Nanobody swaps against SarZ

The target is the HTH-type transcriptional regulator SarZ.

Target sequence: MELPASLSLLTELASLSSAFIKQADRKLSVHGISFAEFMVMHHLSKAADLTMSRTELADAVSLSPSGITKKLNPMQKLHLVEKEVNQRDARFSLVKLTTTGVEIYNDALVSCIHCANDLTENVTGKQLNTLLEIFAKLK

Starting nanobody, numbered sequentially along the chain: EVQLVESGGGLVQAGGSLRLSCAASGSTSDVIAIGWYRQAPGKQRVVVASIIRGRRIMYSNSVKGRFTISRDNAKNTVYLQMNSLKPEDTAVYYCWLLNRYLNEYWGQGTQVTVSS

Backbone model:
């Protein structure tokens, strides 16, 4: 039975994403962070005052409330982020990228640039732009 | 503001060597990375080598072991020593600088041509 192309896109994108993350994790090991941690820092780096609510951050990286807490705890112990707890409602607790976190993120960003370059070496610039346009339509 | 000026490009036979230089001037404080990109005809502009915060060096897989990036802090100049050159290394080479505000600065490029 021949499967629809849209289902093939879904399954192939999942497999490709897993392979890309594995390669990125390898490149980032020198910084002592995973790609998942890099993505947390990436979202914080783009936010006003380098700060996001815990809920906003969880949504941005597609994690549950417990999942983001488990990610943030070791990052806080390593002084990459700091938290301001909202005792009335944990959903409004804030997470901020520290000065050390910014330095690690900036170094890791260059590693991700090299990684992305290696991962896309067989793709032209025009093809890459077309892919990004298609991704925007799927969001 | 940052200005980057490349030099050292040219024509060389396969197996040969070239050394590129990039002189940086202007507001060069707070640099995250300085390095080299290249763009071959019909290809995307891709990173070749980087020096991150003056300390850590990264190379693309295609040049690792053949190219060496270095910096002379006194001259505010970064170098790319290219050995064992292959026709596949033919490209315009660009000096590149990333500052802590994530602004990118580019040189005008220098042509490297490797004949077989």
């Amino acid at each position: 039975m021949e499967l629809p192309a849209s289902l093939s896109l879904l399954t192939e994108l999942a497999s490709l994403s897993s392979a890309f993350i594995k390669q990125a994790d390898r490149k980032l090991s020198v910084h002592g962070i995973s790609f998942a941690e890099f993505m947390v820092m990436h979202h914080l780096s783009k936010a006003a005052d380098l700060t996001m609510s815990r809920t906003e951050l969880a949504d941005a990286v597609s994690l549950s409330p417990s999942g983001i807490t488990k990610k943030l705890n070791p990052m806080q112990k390593l002084h990459l982020v700091e938290k301001e707890v909202n005792q009335r409602d944990a959903r409004f607790s804030l997470v901020k990228l520290t000065t050390t976190g910014v330095e690690i993120y900036n170094d890791a960003l260059v590693s991700c640039i090299h990684c992305a370059n290696d991962l896309t070496e067989n793709v032209t610039g025009k093809q890459l732009n077309t892919l990004l346009e298609i991704f925007a339509k799927l969001k | 503001e940052v200005q980057l000026v490349e030099s050292g490009g040219g024509l060389v036979q396969a197996g040969g060597s070239l050394r590129l230089s990039c002189a940086a001037s202007g507001s060069t404080s707070d640099v995250i990375a300085i390095g080299w990109y290249r763009q071959a005809p019909g290809k995307q502009r891709v990173v070749v080598a980087s020096i991150i915060r003056g300390r850590r060096i990264m190379y693309s897989n295609s040049v690792k072991g053949r190219f060496t990036i270095s910096r002379d802090n006194a001259k505010n100049t970064v170098y790319l020593q290219m050995n064992s050159l292959k026709p596949e290394d033919t490209a315009v080479y660009y000096c590149w600088l990333l500052n802590r505000y994530l602004n990118e600065y580019w040189g005008q490029g220098t042509q490297v041509t490797v004949s077989s």

All structures and binding effects described here come from a predictive model, not from experiments.

1. The first mutant puts glycine in place of the binder's Ala33 and Ser50, and phenylalanine in place of Arg53. Predicted binding is reduced, and no reliable pose emerges. Losing Ser50's hydrogen bond to target His114 or Arg53's salt bridge to target Asp107 could be responsible.

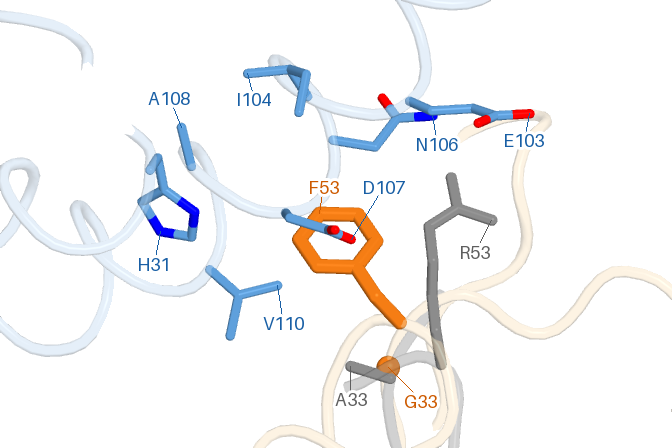
Phenylalanine in place of Arg53 and glycine in place of Ala33 are overlaid on the earlier pose (old side chains gray, new orange), near target Glu103, Asp107 and Val110 (blue). Dashes in these pictures mark polar contacts in a single prediction; some don't hold up in repeat predictions, and the text doesn't count them.

2. With serine in place of Tyr59, predicted binding is essentially unchanged. Either residue only grazes target His114, so the ring seems to contribute little. The starting sequence remains the working design.

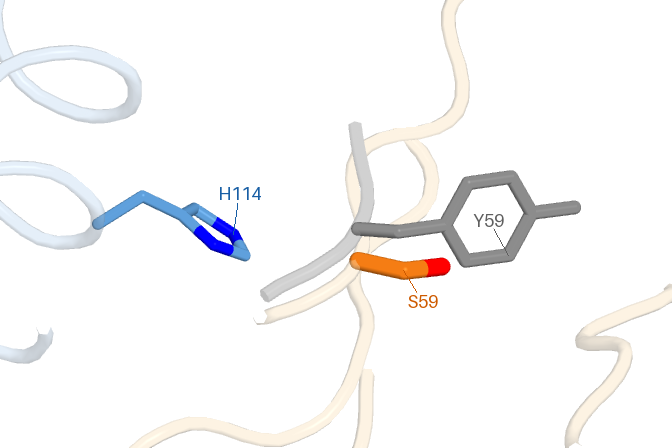
Serine in place of Tyr59, beside target His114.

3. Aspartate in place of Ser50, with lysine in place of Arg56, is computed to be unfavorable. The original residues hydrogen-bond to target His114 and His31, respectively. Either bond may be disturbed, but the mutant's placement is too uncertain to tell.

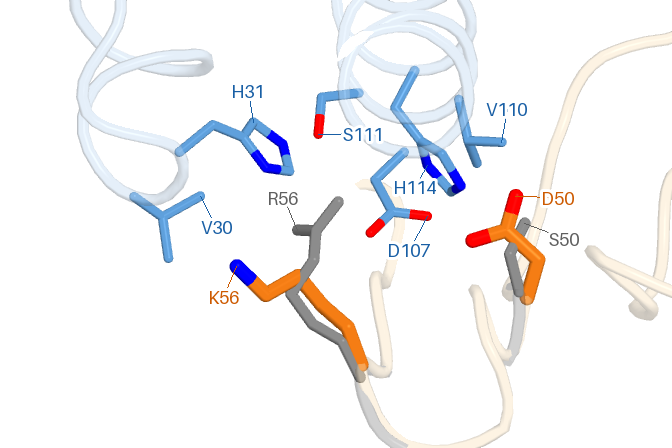
Lysine in place of Arg56 and aspartate in place of Ser50, overlaid on the earlier pose near target His31 and His114.

4. Leucine in place of Met58 greatly improves predicted binding. This CDR2 position keeps its contacts with target Ser111 and His114 and adds Val110. Binder Ser50 also settles against His114, and Arg56 against target Val30 and His31, although Gln44 loses a hydrogen bond to the target's Val123 backbone. The compact, branched side chain probably fits this helical surface more snugly. This mutant becomes the working design.

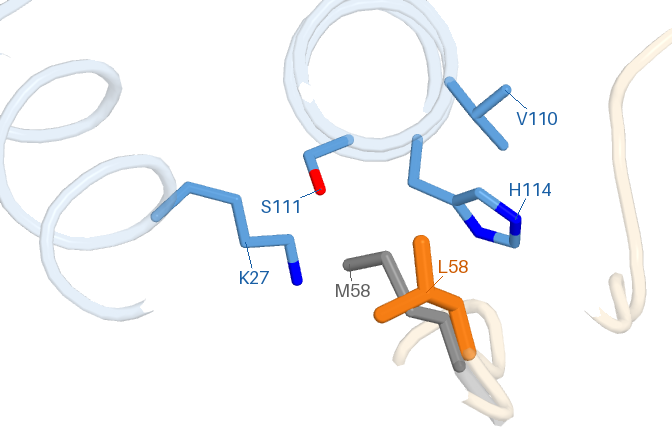
Leucine in place of Met58, among target Lys27, Val110, Ser111 and His114.

5. Tyrosine goes in place of each of Arg53, Arg56 and Leu98. Predicted binding is sharply reduced, with no dependable pose. Tyrosine cannot reproduce Arg53's salt bridge to target Asp107, a plausible cause, though the swaps are not separated here.

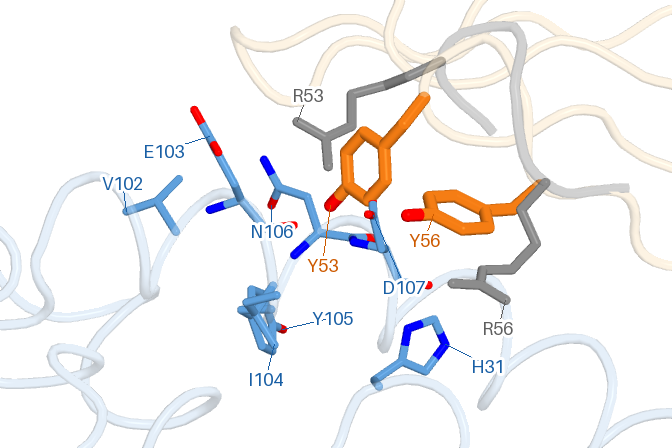
Tyrosines in place of Arg53 and Arg56, overlaid on the earlier pose near target His31, Glu103 and Asp107.

6. Phenylalanine in place of Leu58 is computed to be strongly unfavorable. Leucine nestles against target Val110, Ser111 and His114, whereas the mutant cannot be placed with confidence. In this working design, the larger ring may lack room.

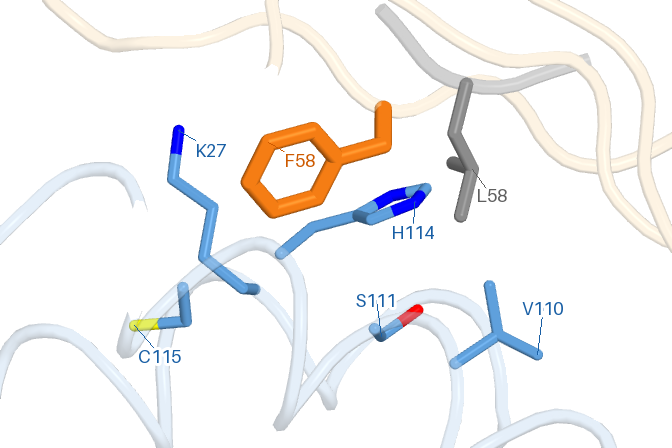
Phenylalanine in place of Leu58, near target Val110, Ser111 and His114.

7. This mutant has aspartate in place of Gly54, tyrosine in place of Arg56 and arginine in place of Tyr101. Predicted binding is improved. Tyr56 lies against target Val30 and His31, as arginine does, and binder Trp96 gains contact with target Val110. Positions 54 and 101 make no lasting target contact before or after. A ring may suit the Val30 and His31 patch, but no single swap can be credited. All three enter the working design.

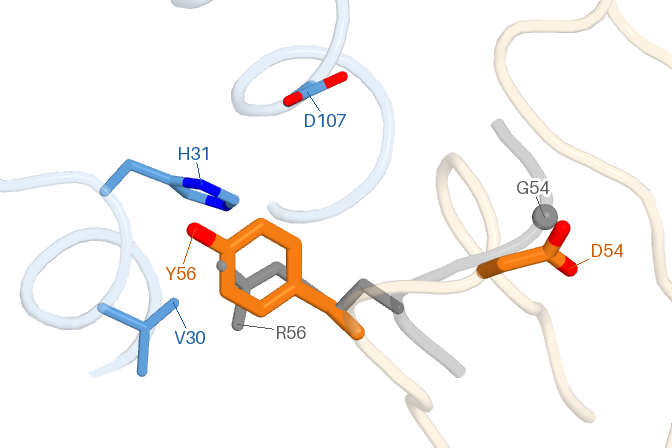
Tyrosine in place of Arg56 and aspartate in place of Gly54, with target Val30, His31 and Asp107.

8. With aspartate in place of Leu58, predicted binding is greatly reduced. No trustworthy pose remains. Leucine's site against target Val110, Ser111 and His114 probably offers a carboxylate little compensation for shedding its water.

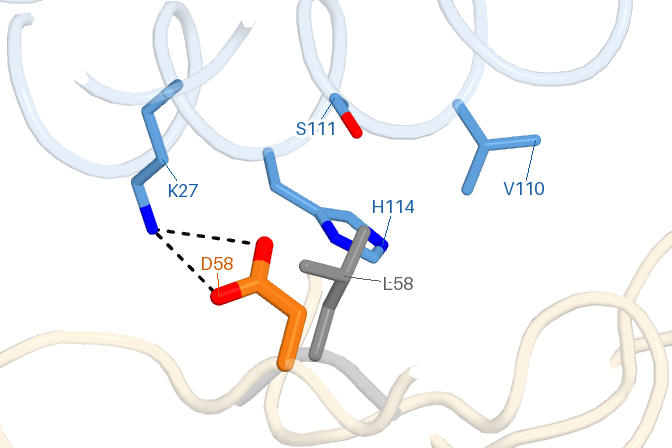
Aspartate in place of Leu58, near target Val110, Ser111 and His114.

9. Arginine in place of Ile52 and tryptophan in place of Tyr59 are together computed to be very unfavorable. Ile52 rests against target Asp107 and Val110; arginine forms a salt bridge with Asp107 but gives up that packing. Trp59 only brushes target His114. Binder Gln44 gains hydrogen bonds, while Ser50, Tyr56 and Asn61 lose interactions. The new polar bonds apparently cannot offset a poorer fit.

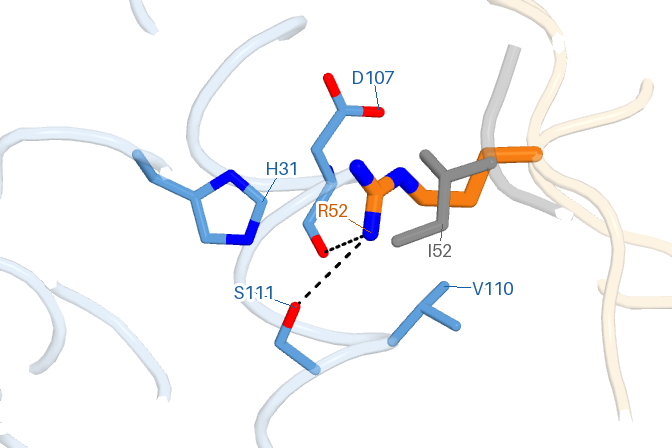
Arginine in place of Ile52, near target Asp107 and Val110.

10. Tyrosine in place of Arg53 severely reduces predicted binding, leaving the pose unresolved. Arginine both lies against target Asp107 and pairs with its negative charge. This isolated swap suggests that the salt bridge matters, consistent with mutants 1 and 5, which also put a neutral ring here.

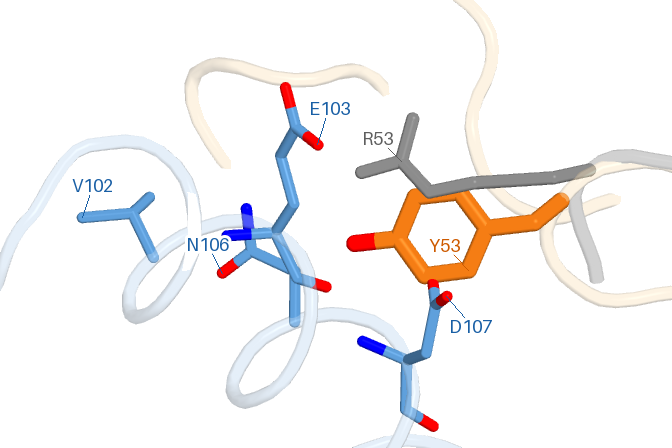
Tyrosine in place of Arg53, overlaid on the earlier pose near target Glu103 and Asp107.

11. In CDR1, leucine goes in place of Ile32 and valine in place of Ala33. The pair is computed to be unfavorable. They keep their respective contacts with target Asn106 and Val110, but binder Val47 loses contact with target Ile113, and Trp96 with Val110. The altered shapes may loosen the neighboring fit.

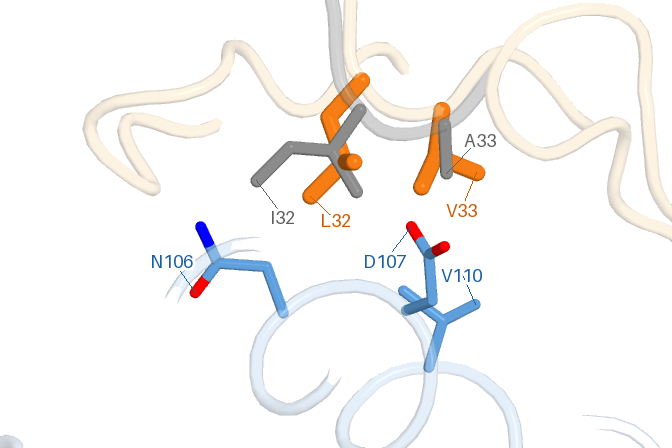
Leucine in place of Ile32 and valine in place of Ala33, beside target Asn106 and Val110.

12. With serine in place of Leu58, predicted binding is reduced. Serine still touches target His114 and adds a hydrogen bond to Lys27, but no longer reaches Val110 or Ser111. That bond seems a poor trade for leucine's nonpolar bulk.

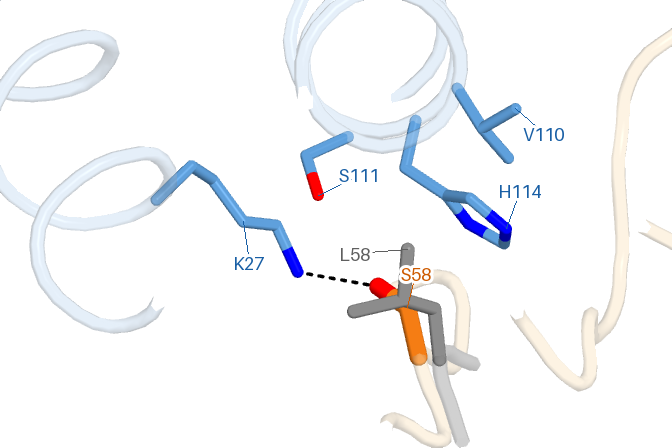
Serine in place of Leu58, among target Lys27, Val110, Ser111 and His114.

13. Valine in place of Ala33, with asparagine in place of Tyr56, is computed to be unfavorable. Val33 retains contact with target Val110, but Asn56 merely skims Val30, where tyrosine covers both Val30 and His31. Binder Leu102 gains contact with target Asn106. The lost coverage may explain the result, although Val33, shared with mutant 11, could also contribute.

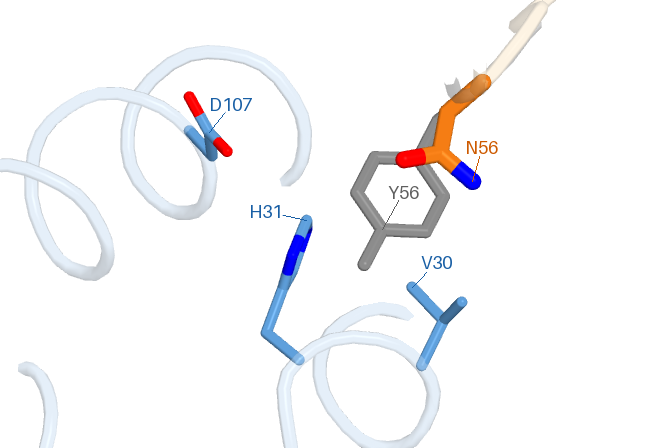
Asparagine in place of Tyr56, near target Val30 and His31.

14. This mutant carries asparagine in place of Ser50 and histidine in place of Tyr59. Predicted binding is greatly reduced, and the model finds no convincing arrangement. Tyr59 touches the target only lightly, while Ser50 sits against target His114 and hydrogen-bonds to it, so crowding at position 50 seems the likelier cause.

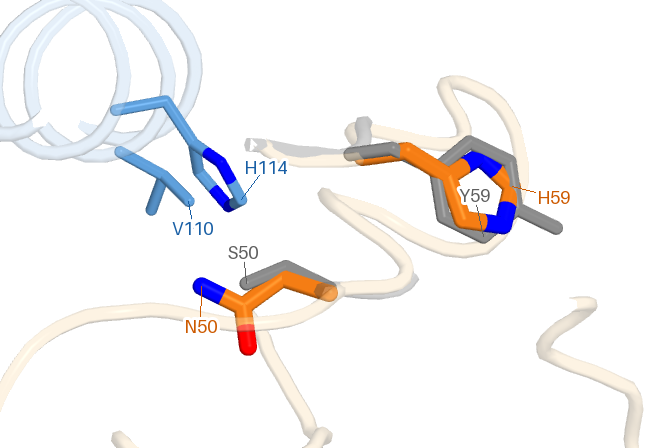
Asparagine in place of Ser50 and histidine in place of Tyr59, overlaid on the earlier pose near target Val110 and His114.

15. Tryptophan in place of Leu98, in CDR3, leaves predicted binding about unchanged. Leucine hardly reaches target Val110, whereas tryptophan spreads over Asn106, Leu109 and Val110. However, binder Trp96 loses contact with Val110, and Leu102 with Leu109, so gains and losses may cancel. The swap is not kept.

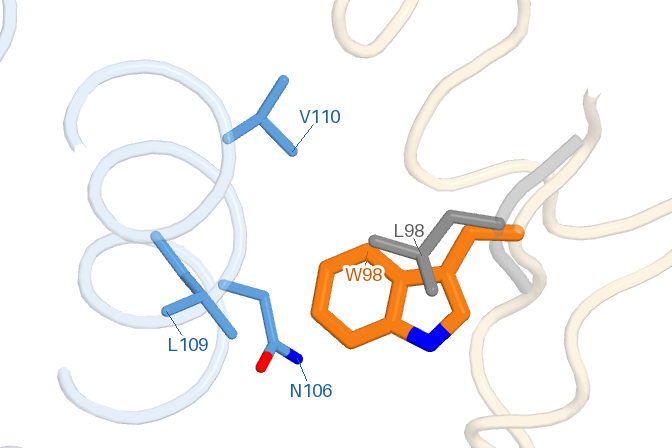
Tryptophan in place of Leu98, beside target Asn106, Leu109 and Val110.

16. Glutamate in place of Ile52, with valine in place of Tyr56, is computed to be highly unfavorable. Glu52 still meets target Asp107 and Val110, but its negative charge probably repels Asp107. Val56 loses tyrosine's hold on target Val30 and His31. Binder Ser50 and Trp96 also lose packing, though Val46 gains contact with target Asn117.

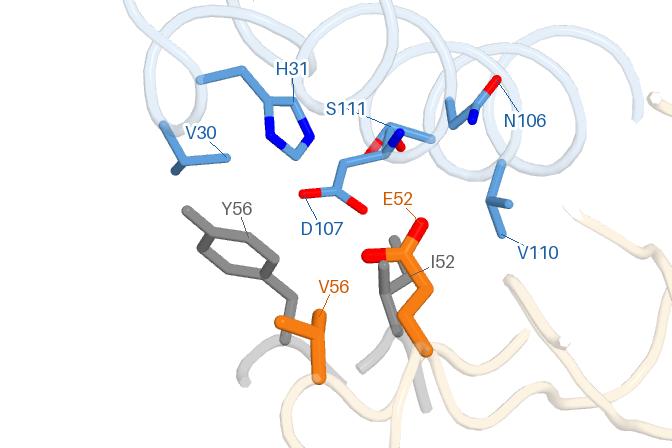
Glutamate in place of Ile52 and valine in place of Tyr56, with target Val30, His31, Asp107 and Val110.

17. With tyrosine in place of Leu58 and valine in place of Leu102, predicted binding is sharply reduced. Tyr58 leaves target Val110, reaches Lys27 and Cys115, and hydrogen-bonds to the Cys115 backbone. Val102 loses leucine's contact with target Leu109. The pose shifts, giving binder Tyr37 and Gln44 new contacts while Ile32, Ala33 and Val47 lose some. The losses presumably dominate, and either swap could be responsible.

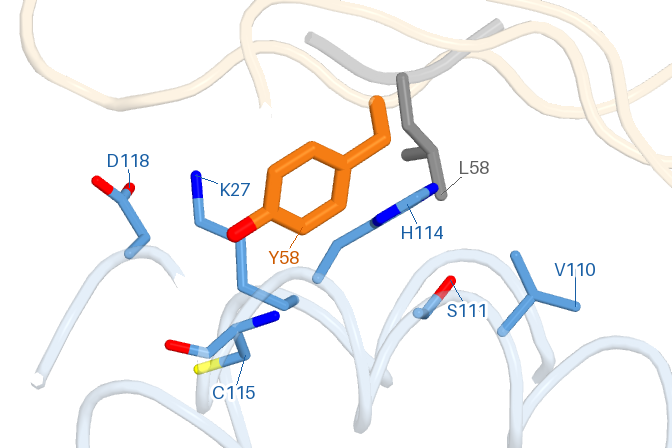
Tyrosine in place of Leu58, near target Lys27, His114 and Cys115.

18. Tyrosine in place of Ile32, with phenylalanine in place of Leu58, is computed to be favorable. Tyr32 keeps contact with target Asn106, adds Val110, and hydrogen-bonds to Asp107's side chain and backbone. Phe58 stays on target His114 but trades Val110 and Ser111 for Lys27 and Cys115. The pose shifts: binder Tyr37, Val46 and Tyr56 gain contacts, while Ala33, Val47 and Asn61 lose some. Tyr32 may support an orientation that accommodates Phe58, although the swaps from mutant 7 also distinguish this case from mutant 6. Both swaps enter the working design.

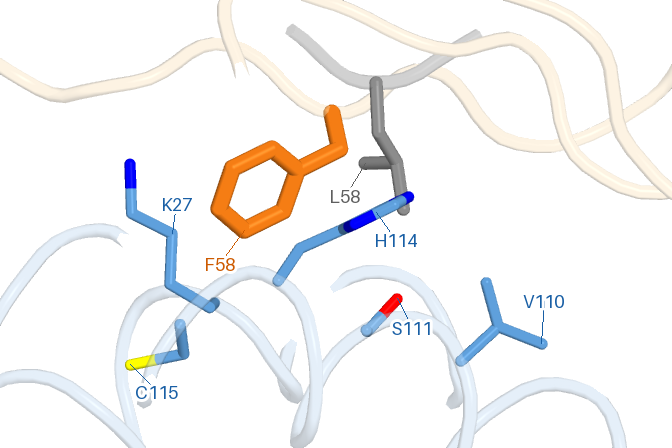
Phenylalanine in place of Leu58, near target Lys27, His114 and Cys115.

Mutant 18 is the best overall, with a confidently modelled interface and predicted binding greatly improved over the start. It carries the new residues Tyr32, Asp54, Tyr56, Phe58 and Arg101.

Final sequence: EVQLVESGGGLVQAGGSLRLSCAASGSTSDVYAIGWYRQAPGKQRVVVASIIRDRYIFYSNSVKGRFTISRDNAKNTVYLQMNSLKPEDTAVYYCWLLNRRLNEYWGQGTQVTVSS

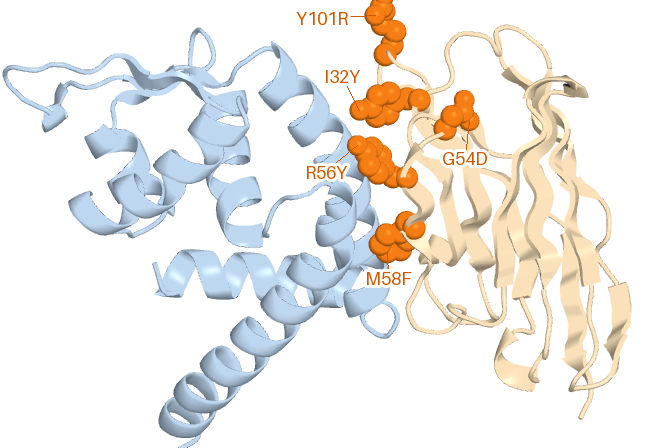
The final complex, with the target pale blue, the binder pale orange and side chains that differ from the start as orange spheres.

The predictions favor a binder that covers the target's helical face from Asn106 to Asp118. Around target Asp107 and Val110, they favor positively charged Arg53, nonpolar Ile52 and, alongside Phe58, a hydrogen-bonding Tyr32. Target His114 is surrounded by the binder's small, polar Ser50 and by Tyr37, Val47, Phe58 and Trp96. Binder Tyr56 offers a broad side chain to target Val30 and His31, while framework residues 45 to 47 hold target Asn117, and binder Asn61 hydrogen-bonds to target Gln23, Lys27 and Asp118. Position 58 does best with a hydrophobic side chain matched to its setting: leucine as a single swap, phenylalanine only in the final combination.

The predictions disfavor neutral rings at binder position 53 and aspartate or serine at 58. Combined swaps also argue, less directly, against a charge at 52, replacing Ser50, valine at 33 and short side chains at 56. Extra contacts bring no dependable gain in predicted binding when they displace existing ones.